Redesigning a minibinder against S-adenosylmethionine decarboxylase proenzyme

The target was S-adenosylmethionine decarboxylase proenzyme from an unclassified Elusimicrobiota organism, possibly a single domain of it.

Target sequence: MKALGQHLILELYGCSAAALSSVTKVQDAMLKAARAADATIIDSIFHHFKPYGVSGVVVIAESHFAIHTWPEHRYASLDLYTCGEKTRPWQAFKVVKKIFKSTHFSVMKMERGLLPK

The site lay mostly on the target's β-strands, taking in I9, E11, Y13, Y75 and the stretch from T103 to R112, with helix and loop residues around them. The binder was a 90-residue minibinder.

Starting sequence: SKNFERLRRSLEEIVEELEESKGLNLEEAEPKAFELGLIFLAVVPAYMFDKGLSEKEKKEFRRLAQETADAMNEYAREKGVKFEIIIDLN

A model of the two together, with the target as the first chain:
Amino acid sequence: MKALGQHLILELYGCSAAALSSVTKVQDAMLKAARAADATIIDSIFHHFKPYGVSGVVVIAESHFAIHTWPEHRYASLDLYTCGEKTRPWQAFKVVKKIFKSTHFSVMKMERGLLPK
Amino acid sequence: SKNFERLRRSLEEIVEELEESKGLNLEEAEPKAFELGLIFLAVVPAYMFDKGLSEKEKKEFRRLAQETADAMNEYAREKGVKFEIIIDLN
């Protein structure tokens, strides 16, 4: 089978609460992650949600990156979806883990859009 | 503790389902692996946010979680499913 895309479902624990609560820091981190994945950024939207979290999406030519943060739990949930053979979603993971200073994580990688051969 | 037993049982159910699914072909195994992976991802935060586990229970959970992740990855490899789970709970 050939897959159309790669999807990383990423759970980051033990993050910097200050970083997770800042719309500008979350936005900066997600844009840097998209660039590290060699993705082409189209647009992005980030919002502060009650009580302290940030939710956002980066639209890339290859698909999207999404995030929601819970600073009160030092926790962030991310979707890193890329299409094409040349994107590097694991590099995006490394960037967000470093910027958010995550101490523990779980990641599930799956290939999606499986086409019969 | 009671919470630890629930978490352990959740991991055990994933392994039991993998065993019941050994006969599936690739087309059937793929959605099964994704389903069990998502369940596993839900168990991890239940562990991470539980405040009542002893240090012994935490160590045992981390061991069981790694074994469960390894079992899912082995199932995926055996079936040809493009799927992988990686954790760091230490």
């Amino acid at each position: 089978m050939k897959a159309l895309g790669q999807h990383l479902i990423l759970e980051l624990y033990g993050c910097s609460a200050a970083a997770l609560s800042s719309v500008t820091k979350v936005q900066d981190a997600m844009l840097k992650a998209a660039r590290a994945a060699d993705a082409t950024i189209i647009d992005s939207i980030f919002h502060h949600f009650k009580p302290y979290g940030v939710s956002g999406v980066v639209v890339i030519a290859e698909s999207h990156f999404a995030i929601h943060t819970w600073p009160e739990h030092r926790y962030a949930s991310l979707d890193l979806y890329t299409c094409g053979e040349k994107t590097r979603p694991w590099q995006a993971f490394k960037v967000v883990k470093k910027i958010f200073k995550s101490t523990h994580f779980s990641v599930m990688k799956m290939e999606r859009g499986l086409l019969p051969k | 503790s009671k919470n630890f037993e629930r978490l352990r049982r959740s991991l055990e159910e994933i392994v039991e389902e993998l065993e019941e699914s050994k006969g599936l072909n690739l087309e059937e195994a793929e959605p099964k692996a994704f389903e069990l992976g998502l369940i596993f991802l839900a168990v991890v935060p239940a562990y991470m946010f539980d405040k009542g586990l002893s240090e012994k229970e935490k160590k045992e959970f981390r061991r069981l979680a790694q074994e469960t992740a390894d079992a899912m990855n082995e199932y995926a490899r055996e079936k040809g499913v493009k799927f992988e789970i990686i954790i760091d709970l230490n």

No binding was measured; every structure and outcome here was computed. In the starting model, binder residues 82 to 88, mostly a strand, paired through backbone hydrogen bonds with target F105, V107, K109 and E111. The binder's second helix lay across target Y13, I9, M108 and M110. Each mutant was made from, and compared with, the best design so far, called the baseline.

1. The G37F, E84L mutant was predicted to underperform the baseline in binding. In the second helix, G37 had only grazed target M108. F37 packed against it, but binder L38 lost its own contact with that methionine, and binder E30 lost target L114. In the strand, L84 kept the backbone hydrogen bond to target K109. The ring may have crowded the helix, though the loss could not be assigned to either change. Both were dropped.

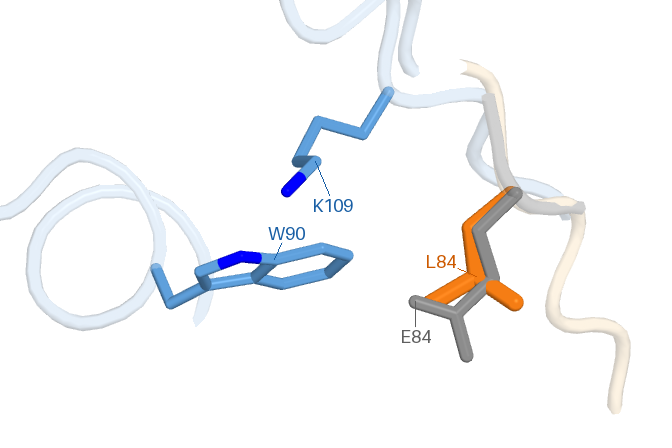
Binder change E84L beside target W90 and K109, with the old side chain gray, the new one orange and target residues blue. Throughout, dashed lines are the polar contacts of just the one model drawn; the text goes by what most predictions agree on, which may be fewer bonds.

2. With E84D, modelled binding held steady. The shorter acid kept both the charge and the hydrogen bond to target K109, which runs between backbones and does not require a long side chain. The baseline stayed as it was.

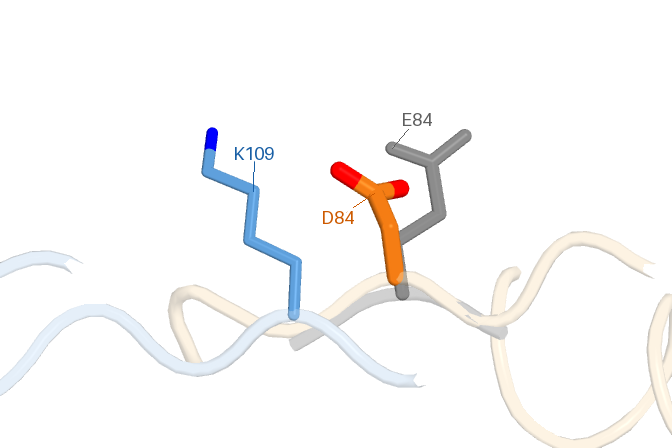
Binder change E84D beside target K109.

3. The computed read on F49M with I87V was a probable large loss in affinity. Helix residue F49 had nestled among target Y13, H73 and Y75, while strand residue I87 had rested on target S106. The mutant could not be placed reliably, so its contacts were unknown. Removing a ring from an aromatic cluster was a plausible cause, but I87V might have contributed. Neither was kept.

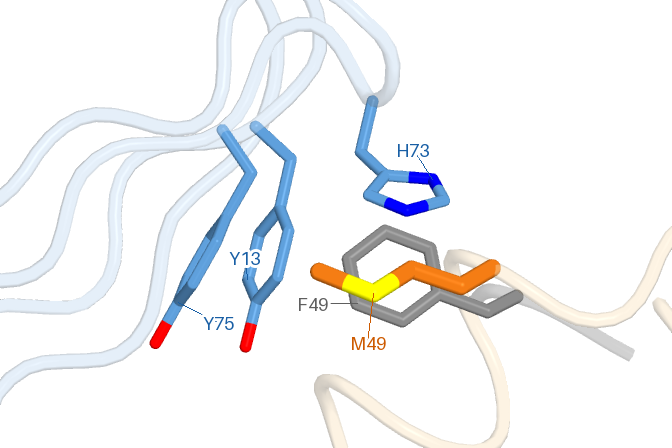
Binder change F49M with target Y13, H73 and Y75.

4. E30L was predicted to leave binding essentially unchanged. Glutamate and leucine at this helix position both leaned on target L114, suggesting that the contact did not depend on charge. E30 was retained.

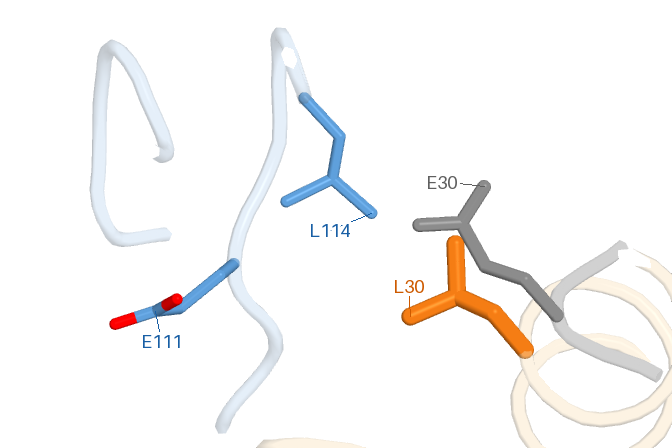
Binder change E30L near target E111 and L114.

5. What F49Y with L89A did to predicted binding was reduce it sharply. Binder F49 had sat against target Y13, H73 and Y75, whereas L89, in the terminal loop, had only brushed target H104 and F105. No dependable bound arrangement emerged. The added hydroxyl may have fitted the aromatic cluster poorly, although its effect was not separated from that of L89A. The pair was discarded.

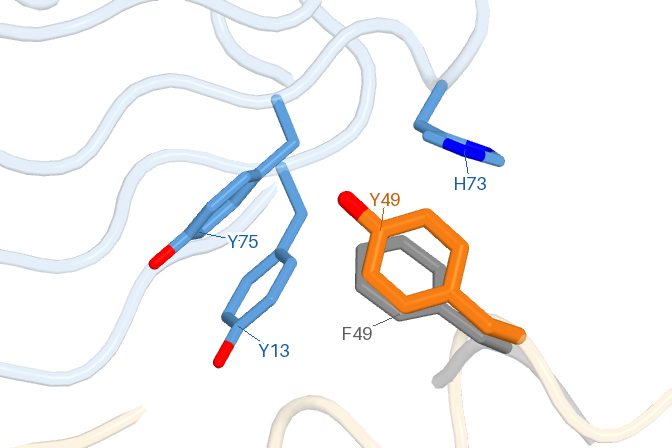
Binder change F49Y with target Y13, H73 and Y75.

6. D70N with D88G came out of the model as a probable wash. Position 70, in the third helix, had no consistent target contact in either form. G88 gave up the aspartate's packing against target F105 but kept the backbone hydrogen bond, and binder E30 slipped off target L114. The side chain at 88 therefore seemed dispensable. The baseline stood.

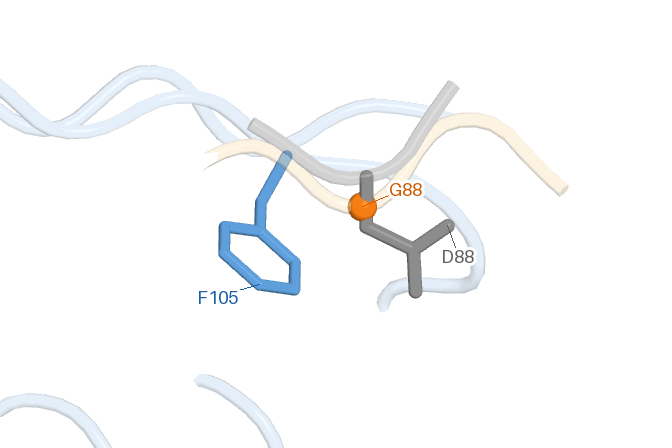
Binder change D88G beside target F105.

7. The P31A, I85M mutant outperformed the baseline in predicted binding. Position 31, in the second helix, made no lasting target contact before or after. In the strand, M85 lay against target M108 as isoleucine had, while binder I86 lost target F105. These contacts did not explain the gain. Alanine may have suited the helix better, or flexible methionine may have fitted more comfortably. Both changes entered the baseline.

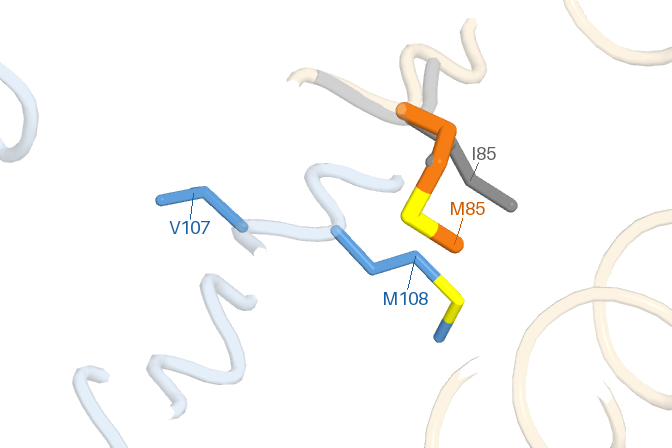
Binder change I85M near target V107 and M108.

8. With M85Y and N90E, computed binding stayed about level. Y85 kept the contact with target M108, reached target S106 and V107, and hydrogen-bonded to the serine. At the binder's end, E90 lost the hydrogen bond to target H104. Binder V44 and I86 picked up target S106 and F105 respectively, while binder E30 and L41 lost target M110 and M108. Gains and losses may have cancelled, and neither change was adopted.

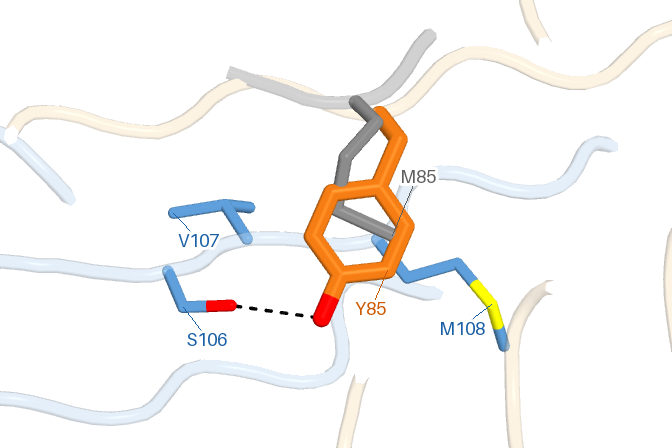
Binder change M85Y with target S106, V107 and M108.

9. For F49V with L89R, the prediction was a steep fall in affinity. Valine removed the ring that had met target Y13, H73 and Y75, and arginine put a charge where leucine had skimmed target H104 to S106. The resulting complex was too uncertain to yield contacts. This was the third replacement of F49 to end that way, which implicated phenylalanine, though each had come with a second change. The baseline was kept.

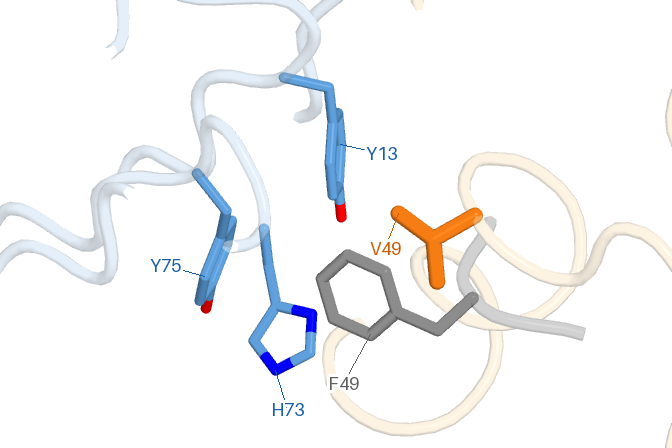
Binder change F49V with target Y13, H73 and Y75.

10. E84Y was predicted to weaken binding. Tyrosine preserved the backbone hydrogen bond to target K109 and added packing against target W90 and K109, so the contacts alone did not account for the loss. An acid near that lysine may be favorable, which would also fit the aspartate and leucine mutants, although no salt bridge was seen. The change was dropped.

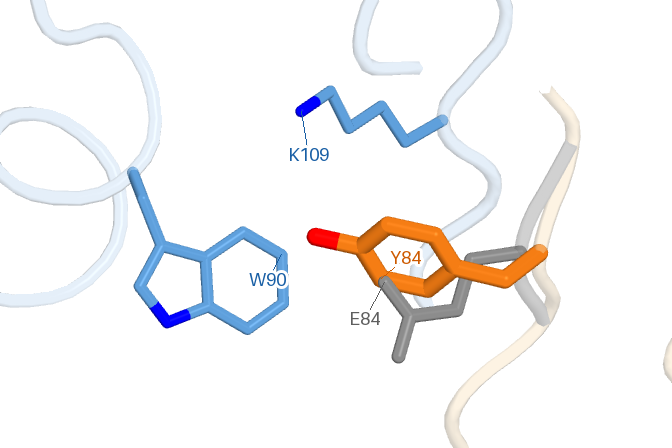
Binder change E84Y beside target W90 and K109.

11. The effect of E30Y on modelled binding was to improve it. In this baseline E30 touched target M110 and L114, and tyrosine kept both while also reaching target M1. Since leucine had made no difference earlier, the ring's reach and broad surface probably mattered more than removal of the charge. Y30 was carried forward.

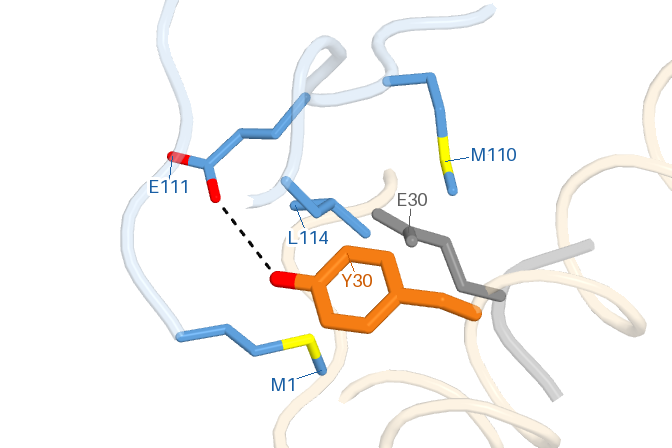
Binder change E30Y with target M1, M110, E111 and L114.

12. M48F with F83Y was computed to be a probable impairment. Helix position 48 still met target Y13 and H104, and strand position 83 still met target M108 and M110. Binder L41, however, shifted from target M108 to S106. A rigid ring at 48 or a hydroxyl near the methionines could have disturbed the fit, but the two were not tested apart. Neither was retained.

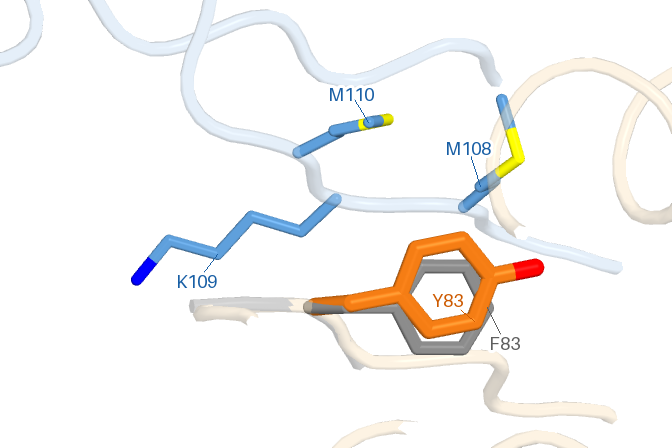
Binder change F83Y near target M108, K109 and M110.

13. The G37P mutant fell far below the baseline in predicted binding. Proline pressed on target M108, which glycine had hardly reached. Binder F34 and L38 both lost that methionine, although I86 regained target F105. Proline adds bulk and lacks the backbone NH that a helix uses, so it may have combined the crowding suspected for F37 with helix distortion. G37 stayed.

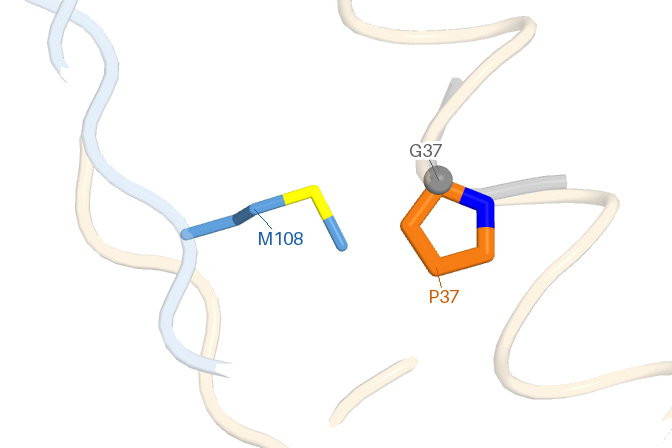
Binder change G37P beside target M108.

14. With V44A, predicted binding weakened. Alanine at this helix position still touched target Y13, and binder L41 gained target S106, so no lost contact explained the result. The smaller side chain presumably covered less of the tyrosine ring. V44 was retained.

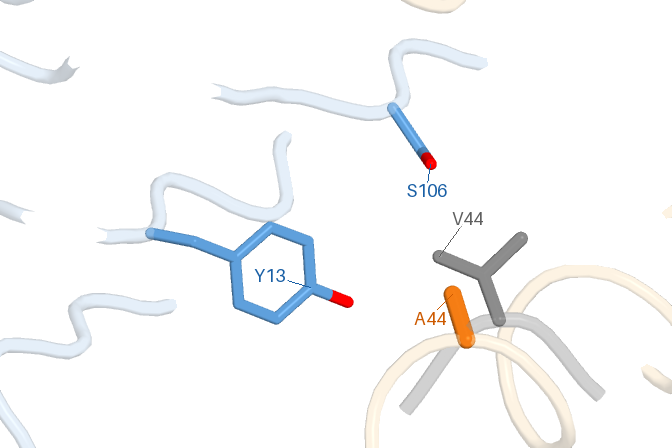
Binder change V44A near target Y13 and S106.

15. The computed read on P45R with E84D was a probable large gain in affinity. In the second helix, P45 had rested on target Y13. R45 kept that contact, added target Y75 and formed a salt bridge with target E11, while binder V44 left the Y13 ring. D84 held the same backbone hydrogen bond to target K109. Because E84D alone had been neutral in the starting design, arginine was the likely source of the gain, through charge pairing and perhaps the removal of a helical proline. Both changes joined the baseline.

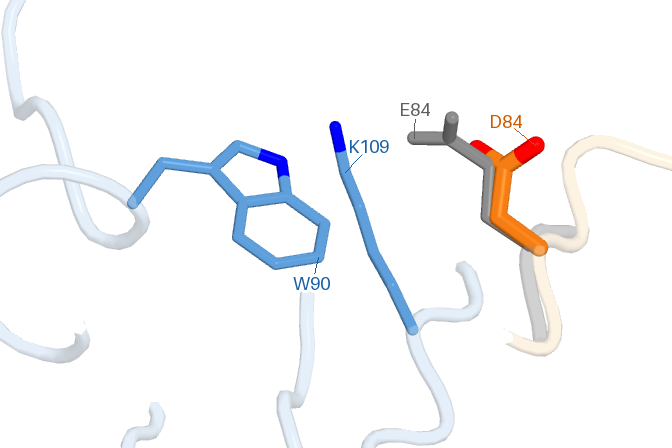
Binder change E84D beside target W90 and K109.

16. Y30M with G37V was predicted to weaken binding greatly. M30 still touched target M110 and L114 but lost the packing on target E111, and the hydrogen bond to its backbone, that Y30 made in this baseline. V37 bore on target M108 more than glycine had, while binder L38 and L41 lost it and L26 lost target M1. New contacts from binder F34, R45 and M85 to target I9, Y75 and S106, respectively, did not compensate. Crowding at 37 again seemed likely, though losing the tyrosine may also have mattered. Both changes were dropped.

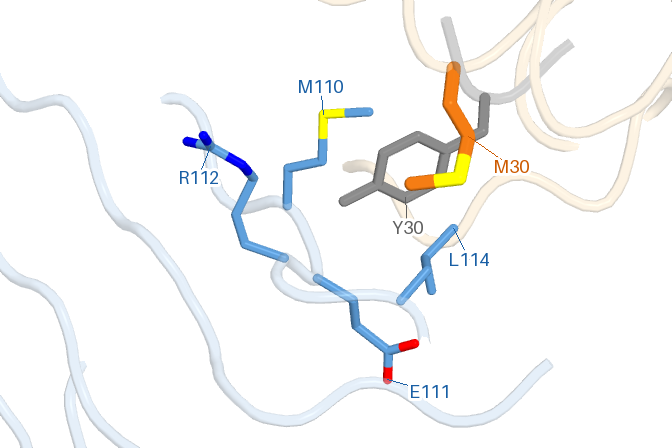
Binder change Y30M with target M110, E111, R112 and L114.

The best design was mutant 15, which carried E30Y, P31A, P45R, E84D and I85M. Its interface was modelled with confidence, and it was predicted to bind far better than the start.

Final sequence: SKNFERLRRSLEEIVEELEESKGLNLEEAYAKAFELGLIFLAVVRAYMFDKGLSEKEKKEFRRLAQETADAMNEYAREKGVKFDMIIDLN

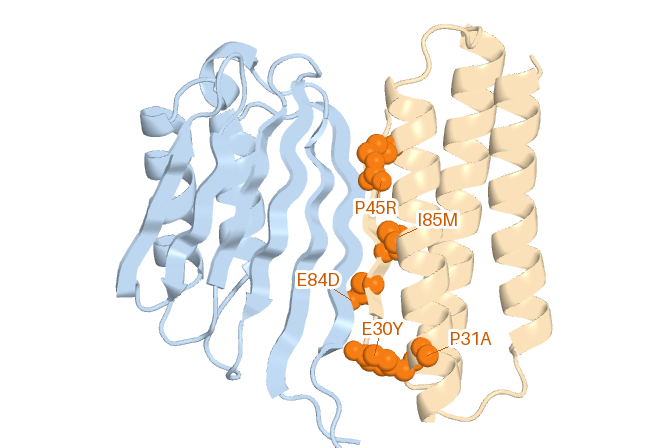
The whole final complex, with the target pale blue, the binder pale orange and side chains that differ from the start as orange spheres.

Overall, the predictions favored a binder that paired a strand with target F105 to E111 and laid a largely hydrophobic helix over the adjoining sheet. On the helix, they favored arginine at 45 opposite target E11, tyrosine at 30 beside target M110 to L114, valine over alanine at 44, and phenylalanine at 49 among target Y13, H73 and Y75. Binder F34, L38, L41, F83 and M85 formed a nonpolar cover around target M108, with glycine at 37 apparently leaving room for it. An acid was preferred at strand position 84. The predictions argued against a side chain at 37, a bulky uncharged residue at 84 and replacement of F49, although much of that evidence came from paired changes.